Interviewer: How does a nanobody grip a surface where acidic side chains surround exposed phenylalanines, next to a glycine loop that offers little but backbone? That is the problem posed by this site on the bacterial nucleoid-associated protein CML13_02905.

The target sequence is: MAGVGKLLKQAQKMQKQMEAVQAELSNTILEVSSGGGAINVKINGQGEFQAFKIDPEFLKEDAEFVEETLLAAVQEAATKAKETSEEAMGAVTGGMGGFPGLM

The starting nanobody is: QVQLVESGGGLVQPGGSLRLSCAASGFTDSIAIMAWFRQAPGKEREGVSWLLTQSGPTTYVDSVKDRFTISRHNANNTVYLQMNMLKPEDTAIYYCAAAKTIAGRRRVEAYDYWGQGTQVTVSS

Structure prediction before any mutation:
Amino acid sequence: MAGVGKLLKQAQKMQKQMEAVQAELSNTILEVSSGGGAINVKINGQGEFQAFKIDPEFLKEDAEFVEETLLAAVQEAATKAKETSEEAMGAVTGGMGGFPGLM
Amino acid sequence: QVQLVESGGGLVQPGGSLRLSCAASGFTDSIAIMAWFRQAPGKEREGVSWLLTQSGPTTYVDSVKDRFTISRHNANNTVYLQMNMLKPEDTAIYYCAAAKTIAGRRRVEAYDYWGQGTQVTVSS
């Protein structure tokens, strides 16, 4: 009974920390610039795309080049968001070291 | 600052192959695209192939598509142009070029850095 109660309290604390990190990730804006500023992508730490800004001169290129280059840019942004989220969540699920109260 | 040096040109028979190298020094994160241009006698310099320094497609002018391959060796900042199935109309001075933006990539005026050029001659 005492051991089960302690595990439940630890699980509840971890869930609260995870919710806080997820909320912080939603407010974290990551920006990817590619093609020397021709494509700028904003994505949050939860992987939600926020904005695109594209140089009008780049849009004059053939459709295949624009499509493939833009795809590469958004894939880079998504990877950056995933890495950011995994690092932040890894600190919480590691079960201790990411807890600010221990500092 | 960026400096570009081409090598690998020469005389080759029709149907033959050459591999051009472009050694870059002083290469910075500000370079967005590297390209090969060529200039045949009496003609304007024209784009041949393009490689983005970040993720993105490699591209080619239609006349060399499926015959030429652009690639990059990151460890030594060298860009290559593998030229297969060479034709007499491929005879030109080949230039390596670099620019800070991919916008306007087909225009000579968009490129900030140029190599000295290497001669490719395709003749029987």
């Amino acid at each position: 009974m005492a051991g089960v109660g302690k595990l439940l309290k630890q699980a509840q604390k971890m869930q609260k920390q995870m919710e806080a990190v997820q909320a912080e990730l939603s407010n974290t804006i990551l920006e990817v610039s590619s093609g020397g500023g021709a494509i700028n992508v904003k994505i949050n730490g939860q992987g939600e795309f926020q904005a695109f800004k594209i140089d009008p001169e780049f849009l004059k290129e053939d459709a295949e080049f624009v499509e493939e280059t833009l795809l590469a840019a958004v894939q880079e942004a998504a990877t950056k968001a995933k890495e950011t989220s995994e690092e932040a969540m890894g600190a919480v699920t590691g079960g201790m070291g990411g807890f600010p109260g221990l500092m | 600052q960026v400096q570009l040096v081409e090598s690998g040109g020469g005389l080759v028979q029709p149907g033959g192959s050459l591999r051009l190298s472009c050694a870059a020094s002083g290469f910075t994160d500000s370079i967005a695209i590297m390209a090969w241009f060529r200039q045949a006698p009496g003609k304007e310099r024209e784009g041949v192939s393009w490689l983005l320094t970040q993720s993105g497609p490699t591209t080619y002018v239609d006349s060399v598509k499926d015959r030429f391959t652009i690639s990059r060796h990151n460890a030594n900042n060298t860009v290559y142009l593998q030229m297969n199935m060479l034709k007499p109309e491929d005879t030109a001075i080949y230039y390596c070029a670099a620019a800070k933006t991919i916008a306007g990539r087909r225009r000579v005026e968009a490129y900030d850095y140029w190599g000295q050029g290497t001669q490719v001659t395709v003749s029987s």

Designer: Structures and binding changes alike come from a computational model, and none is measured. Numbering runs sequentially along each chain, without an antibody scheme. The binder starts with CDR2 against the target helix carrying Phe65, while CDR3 reaches from the target's Gly35 to its acidic Glu57, Glu61 and Asp62. Each variant is built on the current lead and compared with it.

Interviewer: Is the A32H variant predicted to bind less well than the starting design?

Designer: No, comparable binding is expected. In CDR1, Ala32 rests on the target's Gly35, and histidine extends to Gly36 and hydrogen-bonds to its backbone. Elsewhere the binder loses some helix packing and a salt bridge to Asp62, which may cancel the gain. The mutation is not kept.

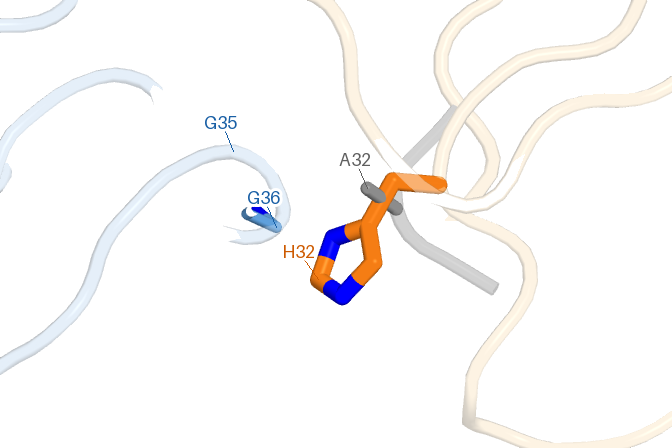
A32H beside the target's Gly35 and Gly36, with the old side chain gray, the new one orange and target residues blue. Only one of the repeated predictions is pictured each time, with dashes for its possible hydrogen bonds; the text counts only contacts that most of the models share.

Interviewer: Would you expect P57F to destabilise the complex?

Designer: Yes, it is likely destabilised. Pro57 in CDR2 lies against the target's Phe65, Glu68 and Thr69. Phenylalanine reaches Glu64 but gives up Thr69, apparently a poor exchange in these surroundings. The starting design remains the current lead.

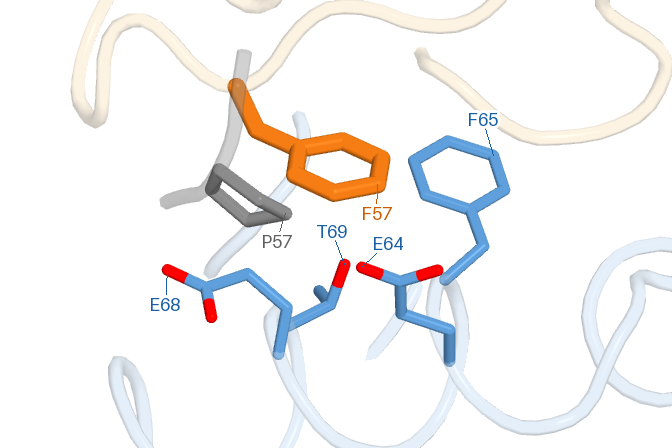
P57F with the target's Glu64, Phe65, Glu68 and Thr69.

Interviewer: Rate L52K, S55R and A103I together: helps, hurts or neutral?

Designer: The set is predicted to help, and becomes the current lead. In CDR2, Lys52 keeps leucine's packing on the target's Phe65 and adds a hydrogen bond to Thr69, while Arg55 only grazes Gln75. In CDR3, Ile103 extends alanine's contact with the target's Glu57 to Ala38 and Asp55. Fuller packing and positive charge plausibly suit this acidic site, but no single mutation can take the credit.

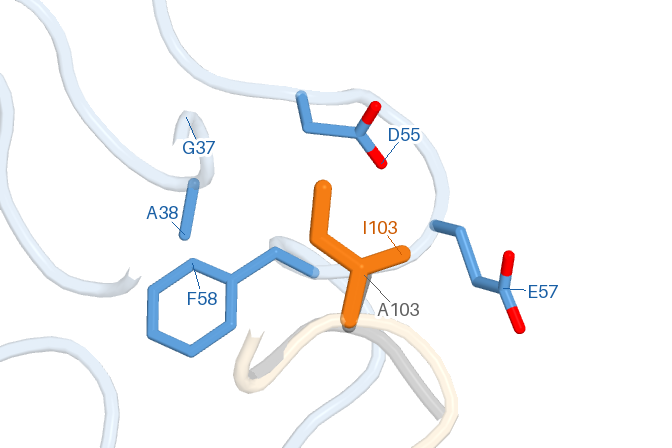
A103I with the target's Ala38, Asp55 and Glu57.

Interviewer: Is combining K52L, K100N and I103A predicted to be favourable for binding?

Designer: No, the prediction is unfavourable. Leu52 loses the hydrogen bond to the target's Thr69, and Ala103 no longer reaches Ala38. Position 100 in CDR3 hardly meets the target either way. This suggests that Lys52, Ile103 or both are useful, though removing Lys100's charge could also matter. The current lead stays.

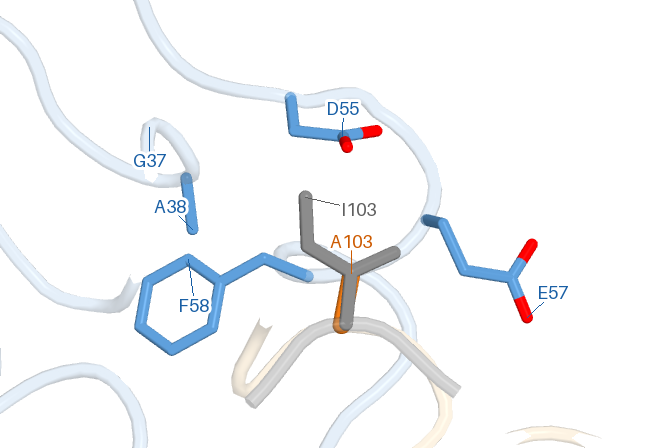
I103A with the target's Ala38, Asp55 and Glu57.

Interviewer: True or false: the R105Y variant is predicted to bind less tightly than the current lead.

Designer: True, according to the prediction, so it is dropped. Arg105 in CDR3 packs against the target's Glu61 and Phe65 and forms a salt bridge with Glu61. Tyrosine preserves the packing but has no charge, so the missing ion pair is the likely cost.

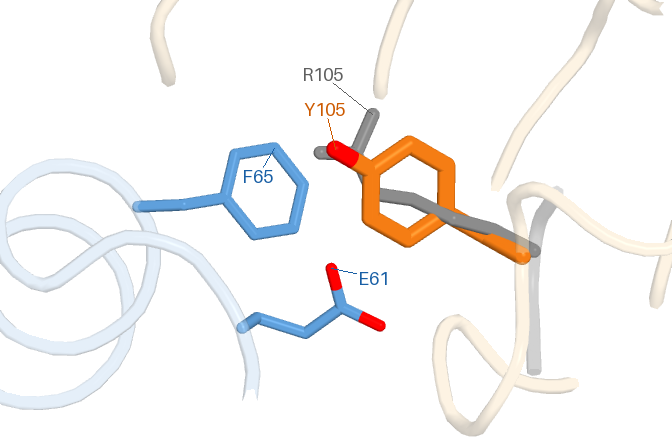
R105Y with the target's Glu61 and Phe65.

Interviewer: How do R105A and R107E together alter the interaction?

Designer: It is predicted to be greatly diminished, with no reliable bound arrangement, and the pair is discarded. In the current lead, these CDR3 arginines pair with the target's Glu61 and Glu57, respectively. Alanine cannot make a salt bridge, and a glutamate would presumably repel Glu57.

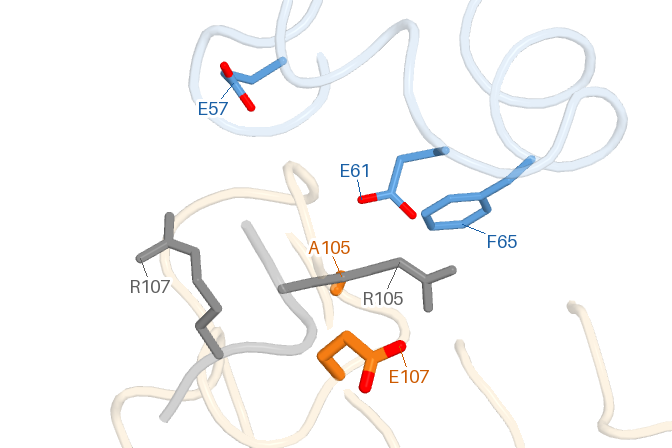
R105A and R107E with the target's Glu57, Glu61 and Phe65.

Interviewer: Is weaker binding predicted with I102L and R105K?

Designer: No, similar binding is expected, and the current lead stands. Leu102 in CDR3 keeps the backbone hydrogen bond to the target's Gly35 and the packing on Phe58 and Phe65, although it loses Ala38 and Thr69. Lys105 retains the Glu61 salt bridge, which suggests that positive charge matters more there than arginine's particular shape.

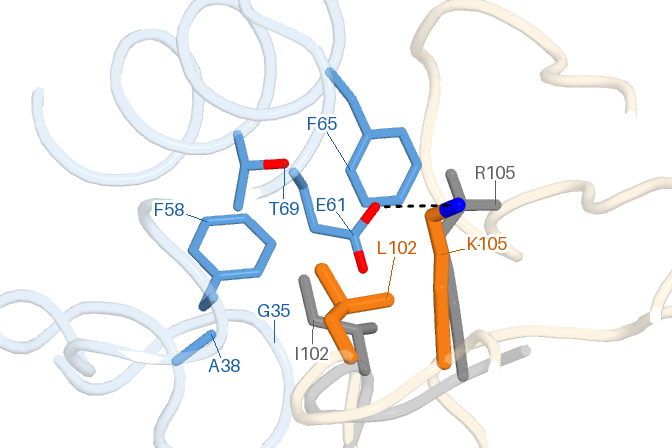
I102L and R105K with the target's Gly35, Phe58, Glu61 and Phe65.

Interviewer: Would you expect K52V with R105H to destabilise the complex?

Designer: Yes, it is likely less stable, so neither is kept. Both positions still touch the target's Phe65, but Val52 cannot hydrogen-bond to Thr69, and the mostly neutral His105 offers Glu61 a hydrogen bond in place of a salt bridge. The binder's Thr101 also loses its hold on Gly36. Any of these losses could contribute.

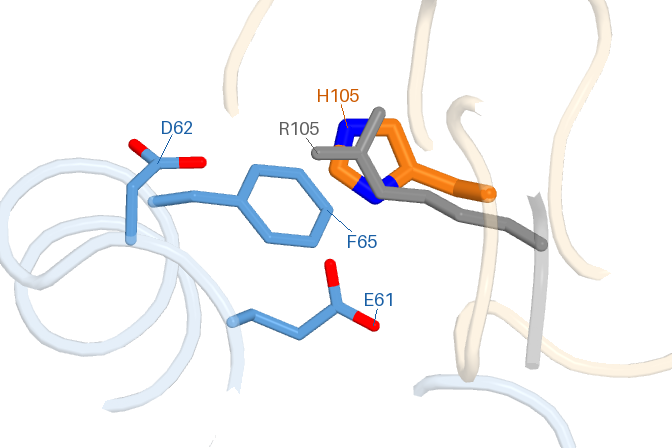
R105H with the target's Glu61, Asp62 and Phe65.

Interviewer: Do I103F and R106N help, hurt or make no difference?

Designer: They are predicted to hurt badly, leaving no convincing docked structure, and are set aside. In the current lead, Ile103 fits against the target's Ala38, Asp55 and Glu57, where a phenyl ring may be too bulky. Arg106 pairs with Glu61 and Asp62, and neutral asparagine cannot replace those salt bridges.

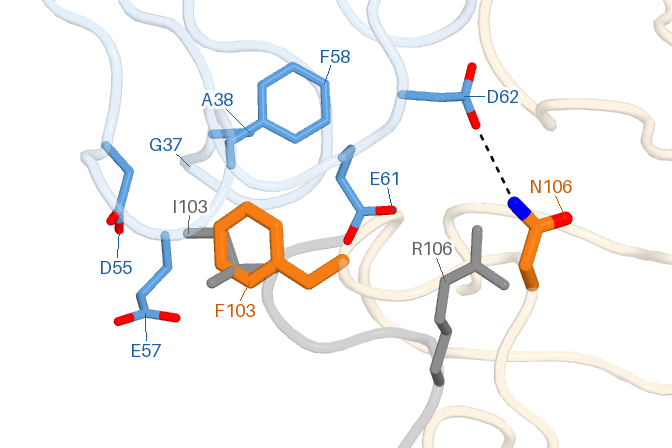
I103F and R106N with the target's Ala38, Asp55, Glu57, Glu61 and Asp62.

Interviewer: Is T101R a favourable change?

Designer: No, it is computed to be strongly unfavourable and is rejected. Thr101 in CDR3 hydrogen-bonds to the backbone of the target's Gly35 and Gly36. Arginine gives up those bonds while gaining a salt bridge to the target's Asp55. Even on an acidic surface, an added ion pair seems unable to replace a close polar fit to backbone.

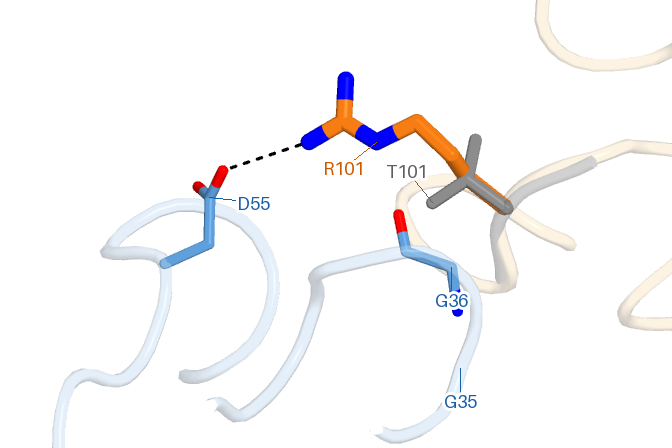
T101R with the target's Gly35, Gly36 and Asp55.

Interviewer: True or false: R55H, P57H and G104D together are expected to loosen binding.

Designer: True, binding is predicted to be far weaker, and the variant cannot be placed with confidence. The mutations remove the binder's Arg55 charge, replace a proline that lies on the target's Phe65 and Glu68, and put aspartate in CDR3 near the target's Glu57. Repulsion is plausible, but the causes cannot be separated. The current lead is unchanged.

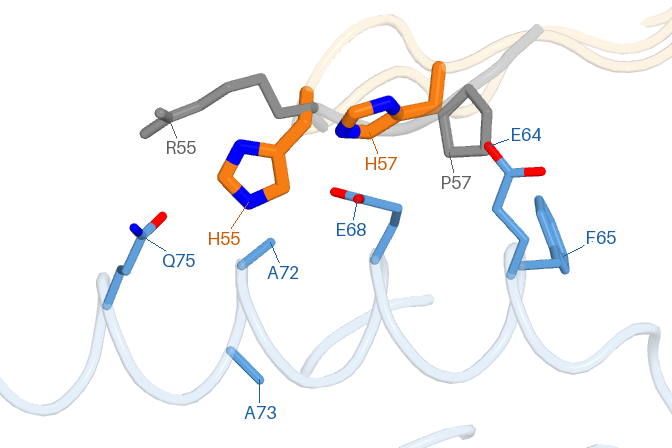
P57H and R55H laid onto the earlier design's pose, with the target's Phe65, Glu68, Ala72 and Gln75.

Interviewer: State how Q54T alters the interaction.

Designer: Predicted binding is essentially unaltered. Gln54 in CDR2 hydrogen-bonds to the target's Ser34, whereas the shorter threonine makes no lasting contact. The binder's Arg55 gains packing on Ala72, so the lost bond may be either minor or compensated. Gln54 stays.

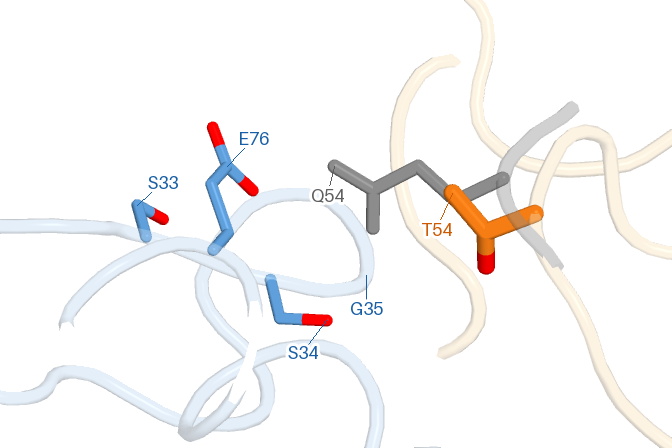
Q54T with the target's Ser34, Gly35 and Glu76.

Interviewer: Is the variant with P57F and T59Y predicted to bind less well than the current lead?

Designer: No, better binding is expected, and both are carried forward. In CDR2, Thr59 only brushes the target's Phe65, but tyrosine packs on Glu64 and Phe65 and hydrogen-bonds to Asp62. Phe57 adds Glu64 to proline's contacts, and the binder's Arg105 regains a salt bridge to Asp62. Since P57F alone fares worse in the starting design, it is tempting to credit tyrosine, but the background differs and T59Y is not tested alone.

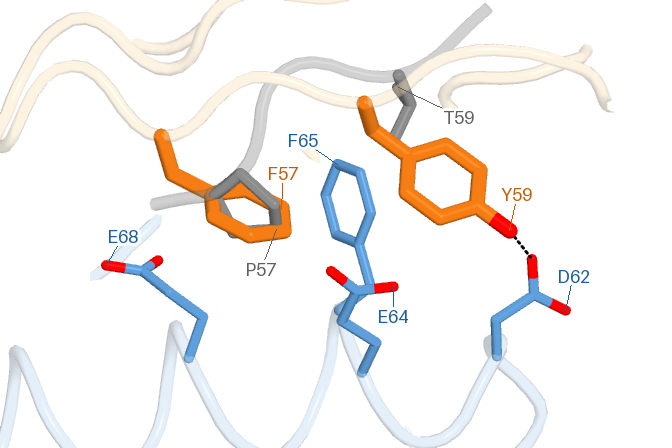
P57F and T59Y with the target's Asp62, Glu64, Phe65 and Glu68.

Interviewer: Would you expect F57W, Y59R and R105G to destabilise the complex?

Designer: Yes, probably severely, and no dependable pose emerges. All these binder positions contact the target's Phe65 in the current lead. Tryptophan may crowd the helix, arginine replaces tyrosine's flat ring, and glycine removes the side chain that pairs with Glu61 and Asp62. None is kept.

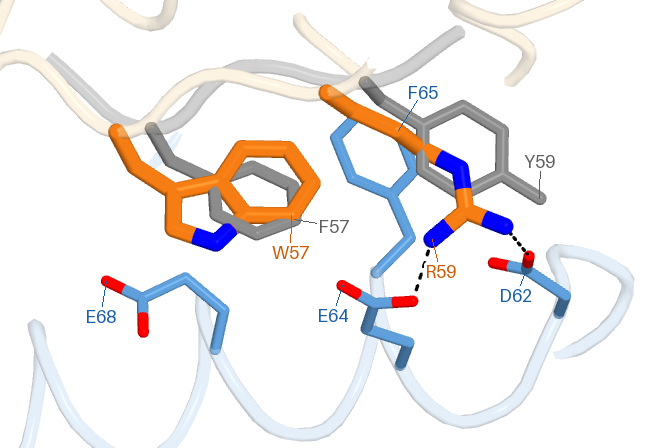
Y59R and F57W with the target's Asp62, Glu64, Phe65 and Glu68.

Interviewer: How would you rate T101K with R107H?

Designer: The pair is predicted to hurt greatly, with no trustworthy binding geometry, and is dropped. Lysine, like arginine, probably cannot reproduce Thr101's short hydrogen bonds to the target's glycine loop. Histidine is also unlikely to sustain Arg107's salt bridge to the target's Glu57.

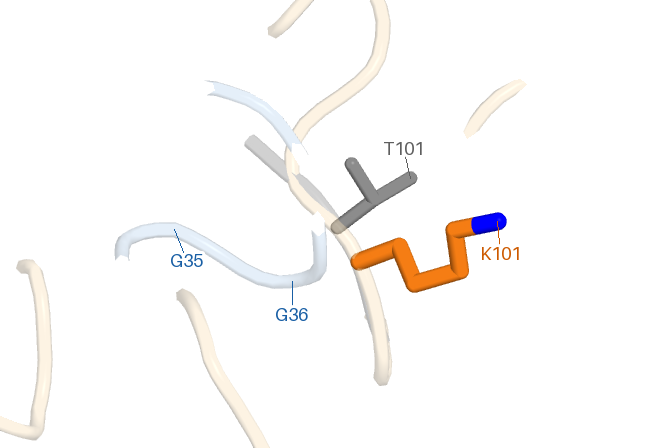
T101K laid onto the earlier design's pose, with the target's Gly35 and Gly36.

Interviewer: Is the combination of K52Y, F57V and R105L favourable?

Designer: No, the prediction is very unfavourable, and the current lead holds. Lys52 by now also forms a salt bridge with the target's Glu68. Tyrosine gives up that and the Thr69 hydrogen bond, though it reaches Ser34 and Gly35. Val57 touches only Glu68, and Leu105 keeps its packing without salt bridges. Lost charge pairing and thinner helix coverage probably add up.

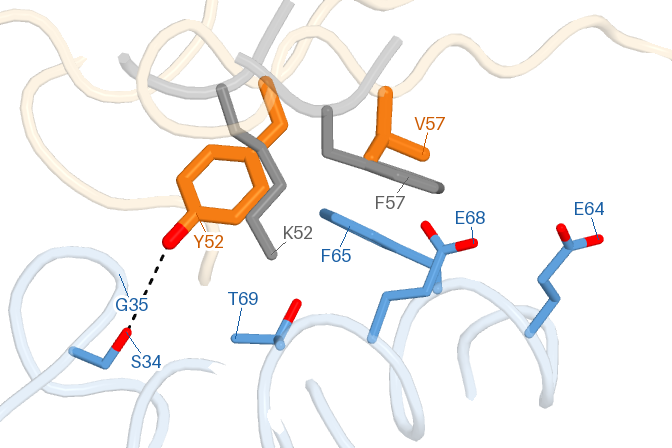
K52Y and F57V with the target's Ser34, Phe65, Glu68 and Thr69.

Interviewer: True or false: R105Y weakens predicted binding in the current lead.

Designer: True, weaker binding is predicted here too. Tyrosine still packs on the target's Glu61 and Phe65 and now hydrogen-bonds to Asp62, while the backbone of the binder's Gly104 bonds to Glu61. These neutral bonds appear not to make up for the salt bridges, so arginine stays.

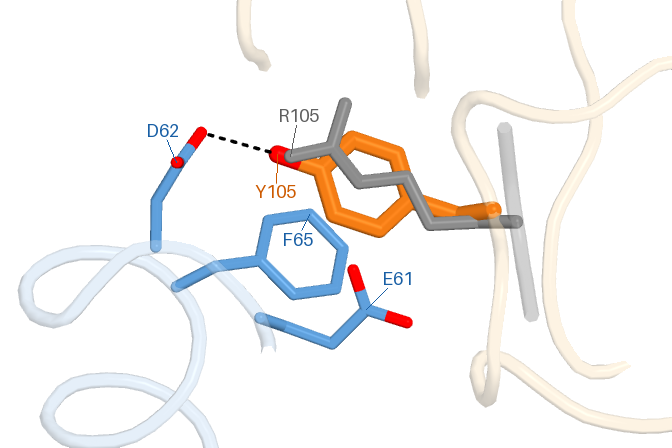
R105Y with the target's Glu61, Asp62 and Phe65.

Interviewer: How does A32H alter the interaction in the current lead?

Designer: It is predicted to enhance it, and the mutation is kept. Histidine again spreads from the target's Gly35 to Gly36, and the binder's Lys52 gains a hydrogen bond to the backbone of Phe65. The losses seen with A32H in the starting design do not recur, which may explain why the same mutation now pays off.

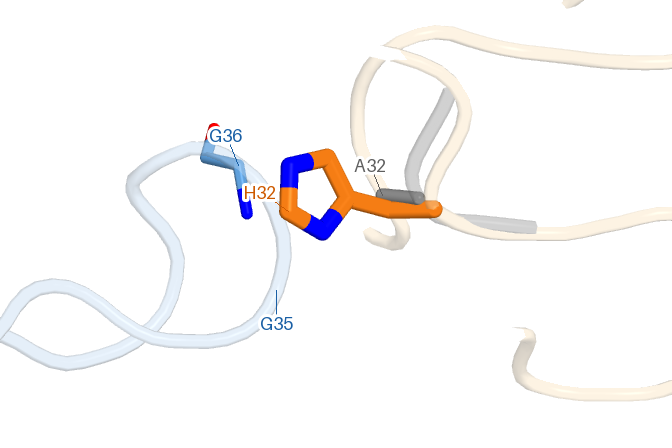
A32H with the target's Gly35 and Gly36.

Interviewer: Which design comes out best overall?

Designer: That one, carrying A32H, L52K, S55R, P57F, T59Y and A103I. It is predicted to bind far better than the starting design, with a confidently modelled interface.

Its sequence is: QVQLVESGGGLVQPGGSLRLSCAASGFTDSIHIMAWFRQAPGKEREGVSWLKTQRGFTYYVDSVKDRFTISRHNANNTVYLQMNMLKPEDTAIYYCAAAKTIIGRRRVEAYDYWGQGTQVTVSS

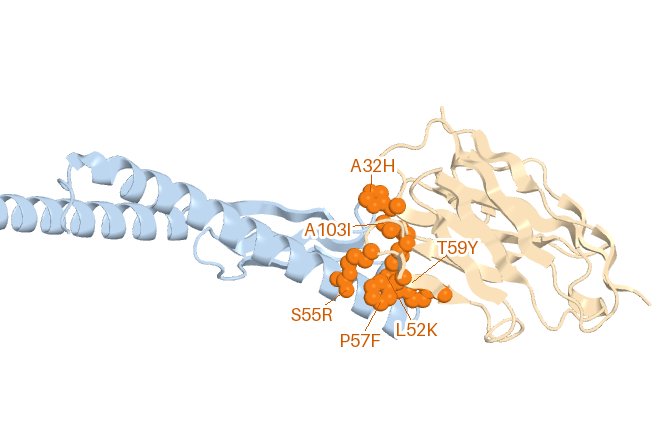
The whole final complex, with the target pale blue, the binder pale orange and side chains that differ from the start as orange spheres.

Interviewer: What does this target want from a binder?

Designer: The predictions favour positive charge facing the acidic patch, with the binder's Arg105, Arg106 and Arg107 meeting the target's Glu57, Glu61 and Asp62. The evidence is clearest at 105, where lysine also appears tolerated. At the glycine loop, they favour a small hydrogen-bonding threonine at binder position 101, with His32 alongside once the rest of the interface is in place. Branched hydrophobic side chains suit 102 and 103, and the backbone at 102 bonds to the target's Gly35.

Along the helix, they favour Lys52, which packs on the target's Phe65 while reaching Glu68 and Thr69, and Phe57 together with Tyr59. The binder's Arg55 also ends up paired with Glu68, while its Gln54 seems replaceable.

The changes to avoid are long, positively charged side chains at 101, neutral ones at 105 and, on the less certain evidence of combined mutations, acidic residues in CDR3 or loss of charge at 106 and 107.